# A helical minibinder against a phage head completion protein

The starting design was a 68-residue helical minibinder that laid its fourth helix across the strands and loops of a phage head completion protein from Streptomycetaceae. All structures and binding effects described here were computed, not measured.

Target sequence: MLDMSLSTVTITVLRDGTPTQDRYGNDVPGPATETDVAGCMVLPPGGQMATSTEDTNGRDLVVIVRTLFAPPTADIRATDRVRHDGVTYQVVGDPARYPGRLAHLEVQLKRWEG

Starting design: SKELRAKMLKIVELAKTDPEAAMDQLLELAKKGELDEKMKDNIEKVVKDDGPAQIFFLAKFEKEVRSQ

Co-folded model of the target and the binder:
Amino acid sequence: MLDMSLSTVTITVLRDGTPTQDRYGNDVPGPATETDVAGCMVLPPGGQMATSTEDTNGRDLVVIVRTLFAPPTADIRATDRVRHDGVTYQVVGDPARYPGRLAHLEVQLKRWEG
Amino acid sequence: SKELRAKMLKIVELAKTDPEAAMDQLLELAKKGELDEKMKDNIEKVVKDDGPAQIFFLAKFEKEVRSQ
């Protein structure tokens, strides 16, 4: 039985302050921001909990990955972090913007768990 | 219903490269009466919705199909 109930979530984009310049041309960090983006969906990548669960005993962290689907107007960048359900993820690569009738933004997320 | 599941998996794979075609194929399955009435109603509603809603529907569809 397929459950096609659709529930969107609000995620938070965490962005370090954009550097600005003083009157001398020096870079000055801007204030850090948190921006909520409604109408999103966050899904696991297909049923495996971690992509590195193998026998890396004593070596590597467990990587948790998610796929974020967002409205096409969302401003999410490769250098941002994304908070969802109290958990903070790093953006992986550049967000993919899909045009056309089904326009949306698709963002790969990761975090480390030890 | 193994044959239906195979059709749904093909649509899941199609959605990765052509989500508009995937939605069209889902609608065709619904029109042919191959899906239950609840699923048919869901599909007929979502195709009238905006792009993000349809993409969310396809993503949820994949998750549900693979969890069977």

In the middle of the interface, binder I55, F56 and A59 gathered around target F69. Further along helix 4, F57, K60, F61 and E64 met the target's N-terminal segment, from L2 to L6. Helix 2 held a target loop, with binder E20 hydrogen-bonding to the backbone of target R101 and binder D24 forming a salt bridge with its side chain.

## The surface around target F69

With P52Y, near the beginning of helix 4, the modelled interface deteriorated. The proline had only grazed target P71, P72 and A103. Tyrosine may have been too bulky there, though the variant could not be placed reliably.

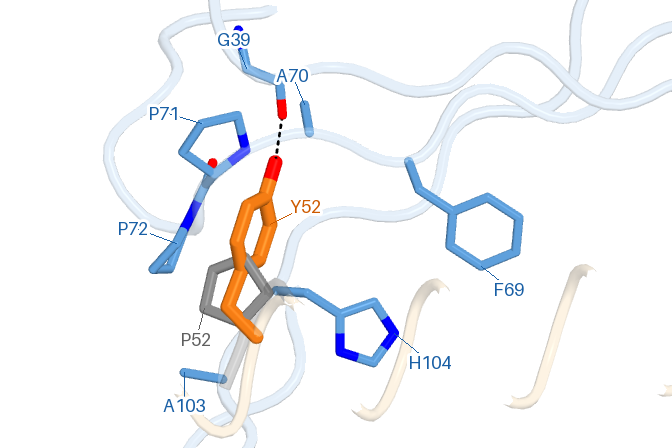
Binder P52Y near target P71, P72 and A103, with the old side chain in gray, the new one in orange and target residues in blue. In every panel, a dashed line is a polar contact in that particular model; the description keeps to bonds found in a majority of the models.

F56W also made the modelled interface deteriorate. The phenylalanine had rested against target T8, G39, C40, M41 and F69. No dependable binding mode emerged for tryptophan, whose larger rigid ring perhaps fitted this surface poorly.

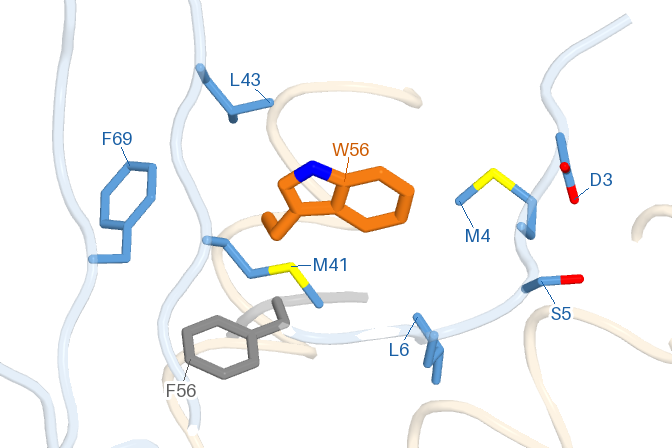
Binder F56W beside target M4, L6, M41 and F69.

F56R left the modelled interface essentially unchanged. Arginine kept the contacts with target T8 and M41, lost those with C40 and F69, and hydrogen-bonded to the G39 backbone. Its flexible stem and polar tip apparently made up for the missing ring. The starting design remained the incumbent.

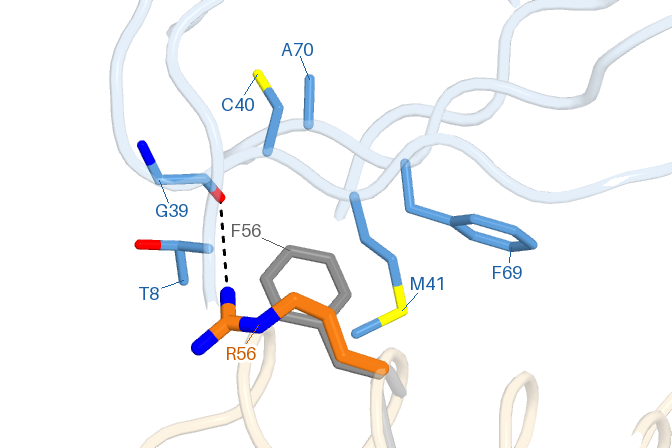
Binder F56R with target T8, G39 and M41.

When D24H, D36I and I55F were combined, the modelled interface deteriorated. Binder D24 had paired with target R101, D36 had brushed target M1, and I55 had nestled among target F69, L102 and H104. Lost charge or added bulk could have been responsible, but the variant's position was too uncertain to tell.

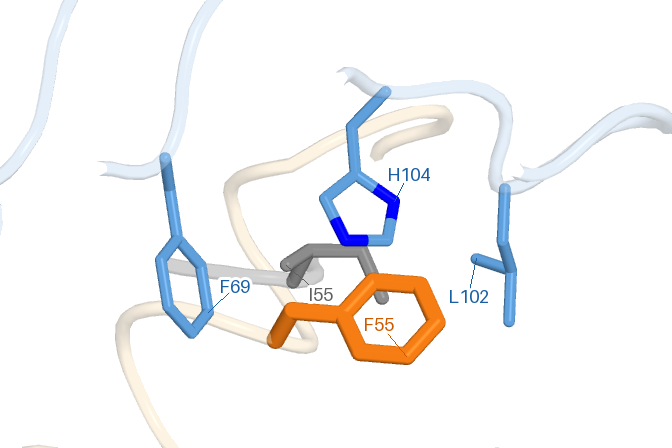
Binder I55F among target F69, L102 and H104.

The modelled interface likewise deteriorated with M23W, D24Q and F56T, and no clear placement was found. This design enlarged a residue at the fringe of target L102, neutralized the partner of target R101 and removed the ring lying on target M41 and F69.

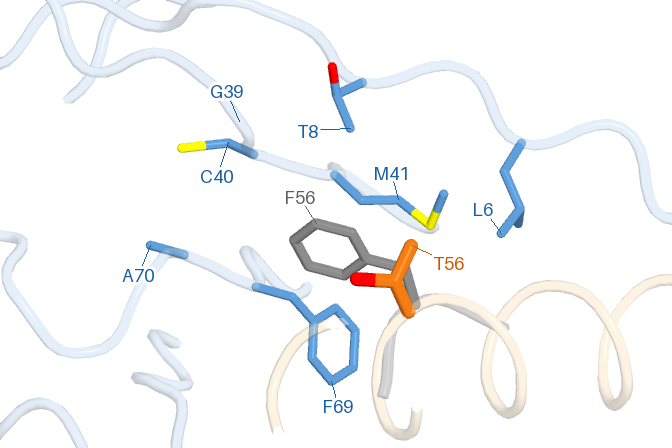
Binder F56T, overlaid on the incumbent's pose, near target T8, M41 and F69.

## The target's N-terminal segment and the neighbouring surface

A21K, K60Q and E64L together improved the modelled interface greatly. Binder position 21 made no consistent contact before or after. K60 had lain against target M4 and L6, whereas Q60 met L2 and M4. L64 kept the contact with target L2, giving up a hydrogen bond to the backbone of target D3 but also removing a negative charge from beside that aspartate.

The binder shifted as well. Its V46 reached target L6 and its P52 settled onto target F69 and A70, while its P19 and E20 left target L102 and E20 lost its salt bridge to target R101. Less charge beside a largely hydrophobic segment may have helped, but no single mutation can take the credit. This design became the incumbent, carrying all three forward.

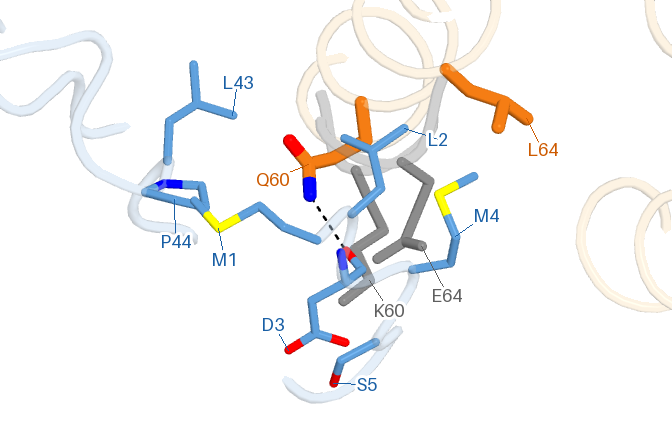
Binder K60Q and E64L alongside target L2, D3 and M4.

Against that incumbent, Q54E, F56A and L64E caused the modelled interface to deteriorate. E54 stayed on target L102 and added a salt bridge to R101, and E64 touched target M4 as well as L2. However, A56 lost target V42 while keeping M41, L43 and F69, and binder V46 and A59 came away from target L6 and L43, respectively. The thinner hydrophobic packing probably outweighed the new charge pair.

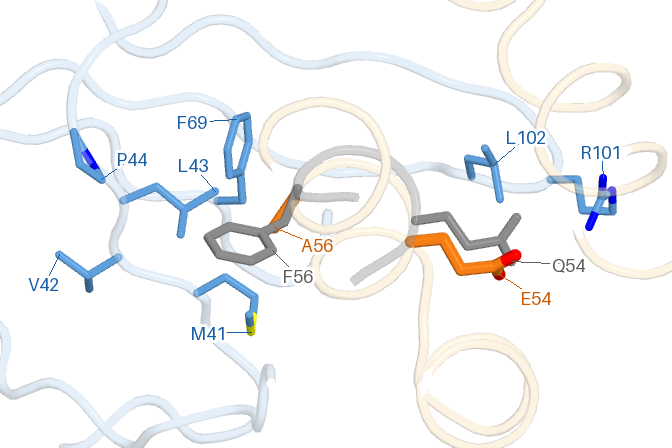
Binder F56A and Q54E with target M41, L43, F69, R101 and L102.

## The target's R101 loop and H104

With E20F, P52Y and K63Y, the modelled interface deteriorated sharply, leaving no trustworthy arrangement of the chains. Binder E20 had hydrogen-bonded to target R101, and K63 had only skimmed target P44. Binder P52 by now sat against target F69, A70 and H104, where tyrosine may again have lacked room.

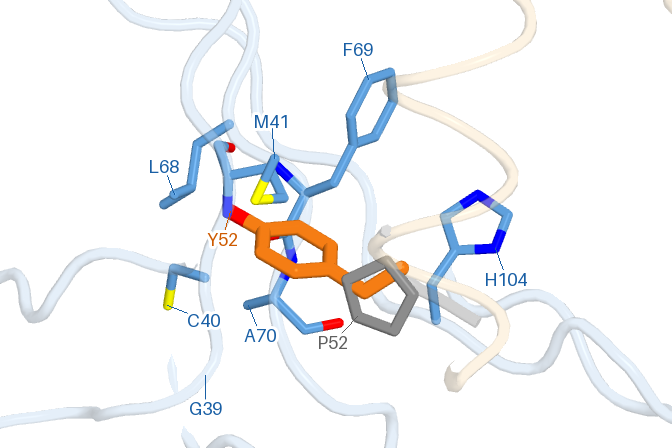
Binder P52Y, superimposed on the incumbent's pose, near target F69, A70 and H104.

A large deterioration of the modelled interface also followed K45M, I55V and L64M. In the incumbent, K45 lay on target L6 and L64 on target L2. Valine at binder position 55 would fill less of the space among target F69, L102 and H104, but without a reliable complex that explanation stayed tentative.

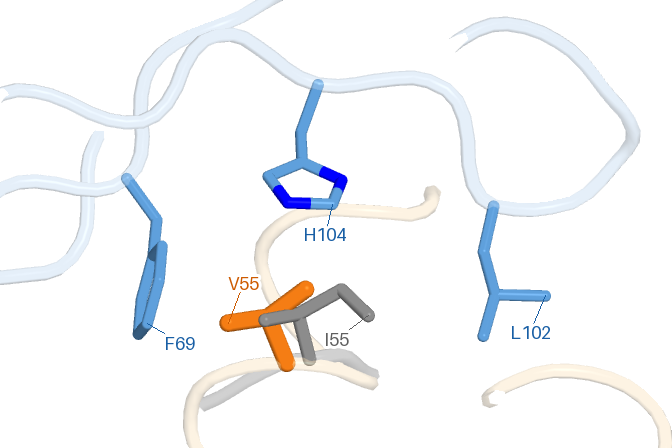
Binder I55V, placed on the incumbent's pose, among target F69, L102 and H104.

E20D, Q54R and I55M made the modelled interface deteriorate severely. They shortened a side chain that met target R101, put a positive charge near that same arginine, and exchanged a branched central residue for a flexible one. Any of these could have hurt, and the new contacts could not be established.

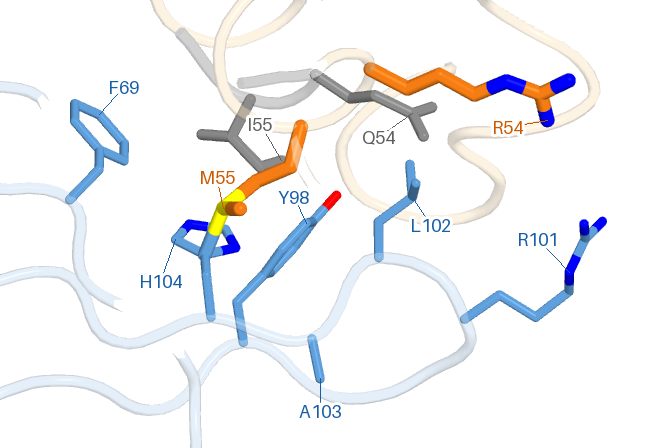
Binder I55M and Q54R near target F69, R101, L102 and H104.

For D24V, I55L and K63M, the modelled interface again deteriorated greatly, with the binder's placement unresolved. Valine could not replace the salt bridge to target R101, and leucine altered the shape presented to target F69. These seemed likelier causes than losing the lysine's marginal contact with target P44.

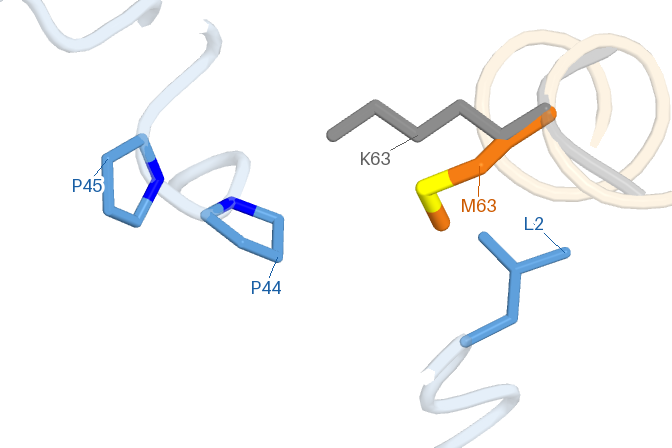
Binder K63M, overlaid on the incumbent's pose, near target L2, P44 and P45.

## Around target L43 and the N-terminus

The design with F57M, A59I and K63R showed a steep deterioration of the modelled interface. M57 retained target M4, I59 touched target F69 in addition to L43, and R63 reached target L43. Binder E20 also regained target L102. These contacts did not explain the result.

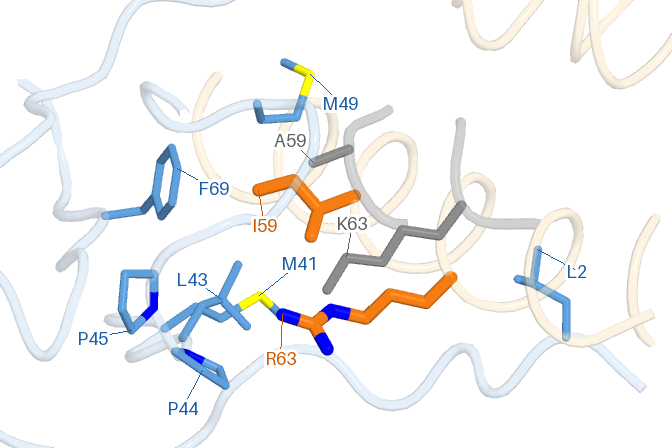
Binder A59I and K63R beside target L43, P44 and F69.

With A59R alone, the modelled interface improved. Alanine had touched only target L43, whereas arginine lay along L43 and F69 and formed a salt bridge with target E106. It appeared to suit a hydrophobic surface with an acid at its edge, covering one with its stem and reaching the other with its tip. This design became the incumbent.

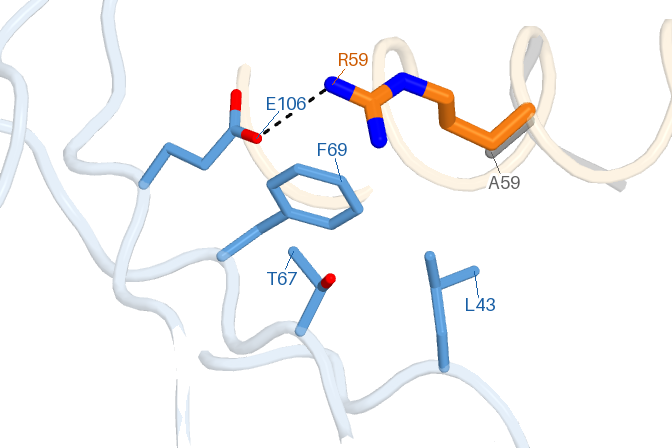
Binder A59R with target L43, T67, F69 and E106.

E20Q, R59K and L64I led the modelled interface to deteriorate heavily. The original residues had engaged target R101, E106 and M1, respectively, and the variant found no convincing position. Lysine keeps the charge but lacks arginine's reach, which may have mattered, although its effect was not isolated.

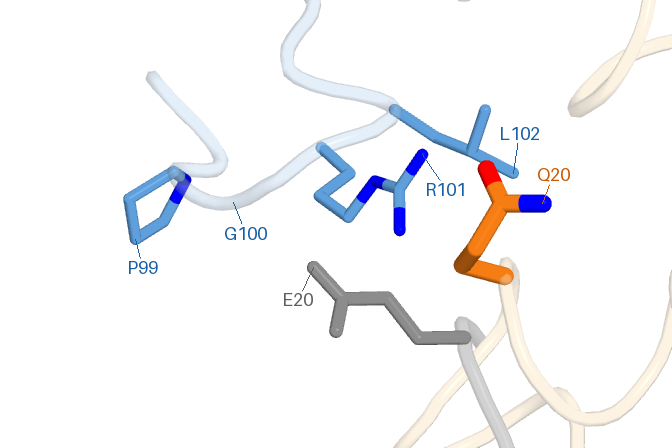
Binder E20Q beside target G100, R101 and L102.

After L64E on its own, the modelled interface held about level. Leucine had leaned on target M1, while glutamate hydrogen-bonded to the M1 backbone and touched L2. Either chemistry seemed acceptable here, which cautions against crediting the earlier triple mutation's gain to leucine alone. The incumbent kept L64.

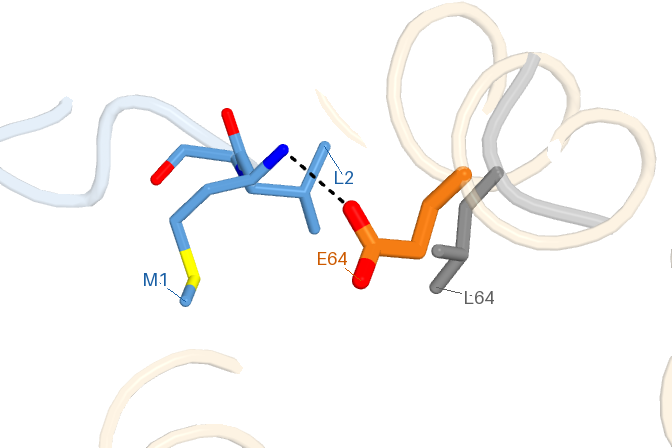
Binder L64E next to target M1 and L2.

Q60F produced a large deterioration in the modelled interface. Glutamine had only lightly met target L2, D3, L43 and P44. Phenylalanine pressed against target M4 and P44, and binder F56 gained target M4 too, so the contacts offered no clear reason for the loss.

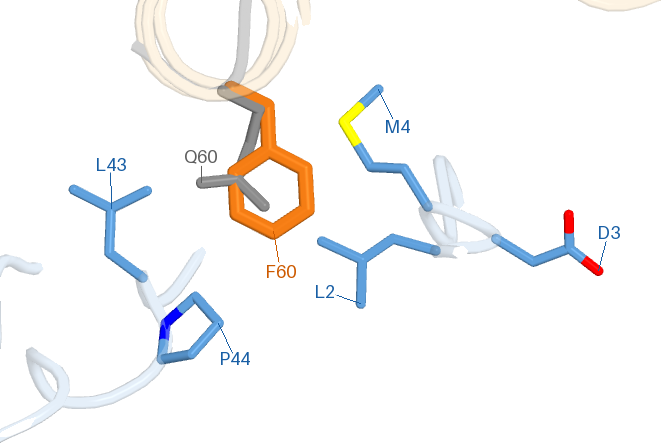
Binder Q60F near target M4, L43 and P44.

## The beginning of binder helix 4

Under P52S, the modelled interface deteriorated sharply. Proline had fitted against target F69, A70, P71 and H104, and the serine variant had no well-defined position. Taken with the tyrosine designs, this suggested a need for a compact nonpolar ring, which may also steady the helix's first turn.

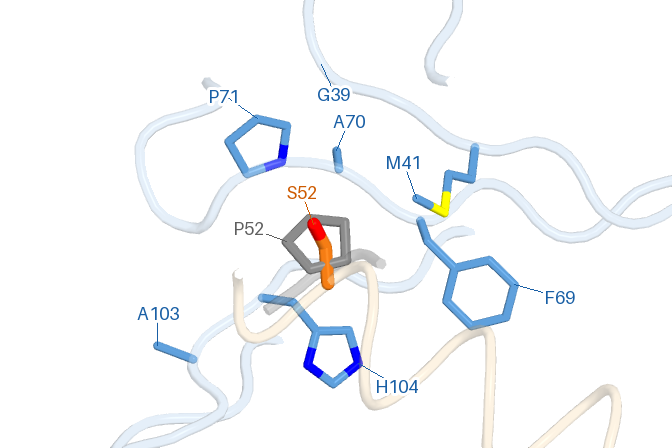
Binder P52S among target F69, A70, P71 and H104.

G51M made the modelled interface deteriorate greatly. Glycine had sat just within reach of target L102, A103 and H104. A methionine there would probably obstruct the helix's close approach, though no reliable complex was available to show it.

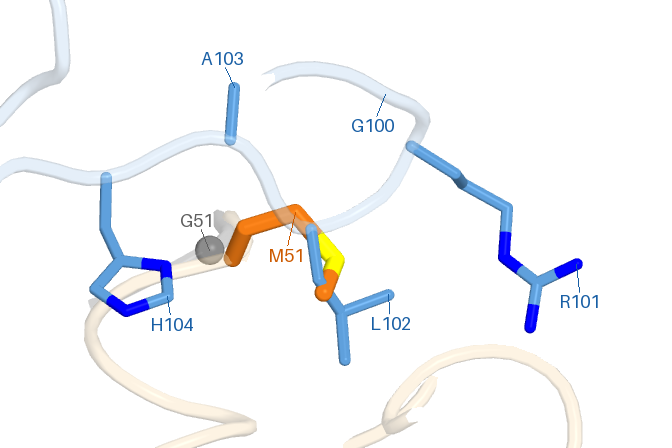
Binder G51M, superimposed on the incumbent's pose, near target L102, A103 and H104.

## What this target wants from a binder

The best design overall carried A21K, A59R, K60Q and E64L. Its interface was predicted with confidence and was greatly improved over the start.

Final design: SKELRAKMLKIVELAKTDPEKAMDQLLELAKKGELDEKMKDNIEKVVKDDGPAQIFFLRQFEKLVRSQ

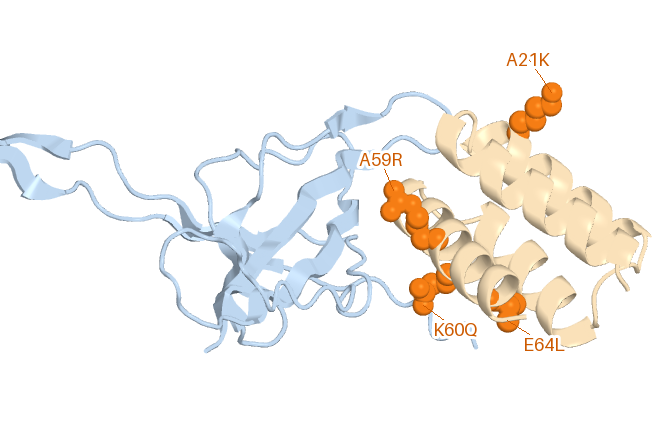
The whole final complex, with the target in pale blue, the binder in pale orange and the side chains that differ from the start as orange spheres.

The predictions favored a closely fitted hydrophobic centre around target F69, with glycine at binder position 51, proline at 52, isoleucine at 55 and phenylalanine at 56, although arginine matched that phenylalanine in the starting design. Arginine at binder position 59, reaching target E106, gave the only predicted gain traceable to one mutation.

On the flanks, the favored designs kept binder E20 and D24 against target R101, binder Q54 on target L102, and the nonpolar binder residues M39, V46 and F57 along the target's N-terminal segment. Binder position 60 fared much better with glutamine than phenylalanine, while 64 accepted leucine or glutamate.

The predictions argued against added bulk at binder positions 51 and 52, serine at 52 and tryptophan at 56. Every design that altered binder E20, D24 or I55 also lost ground, but always alongside other mutations, so the case for keeping each is less direct.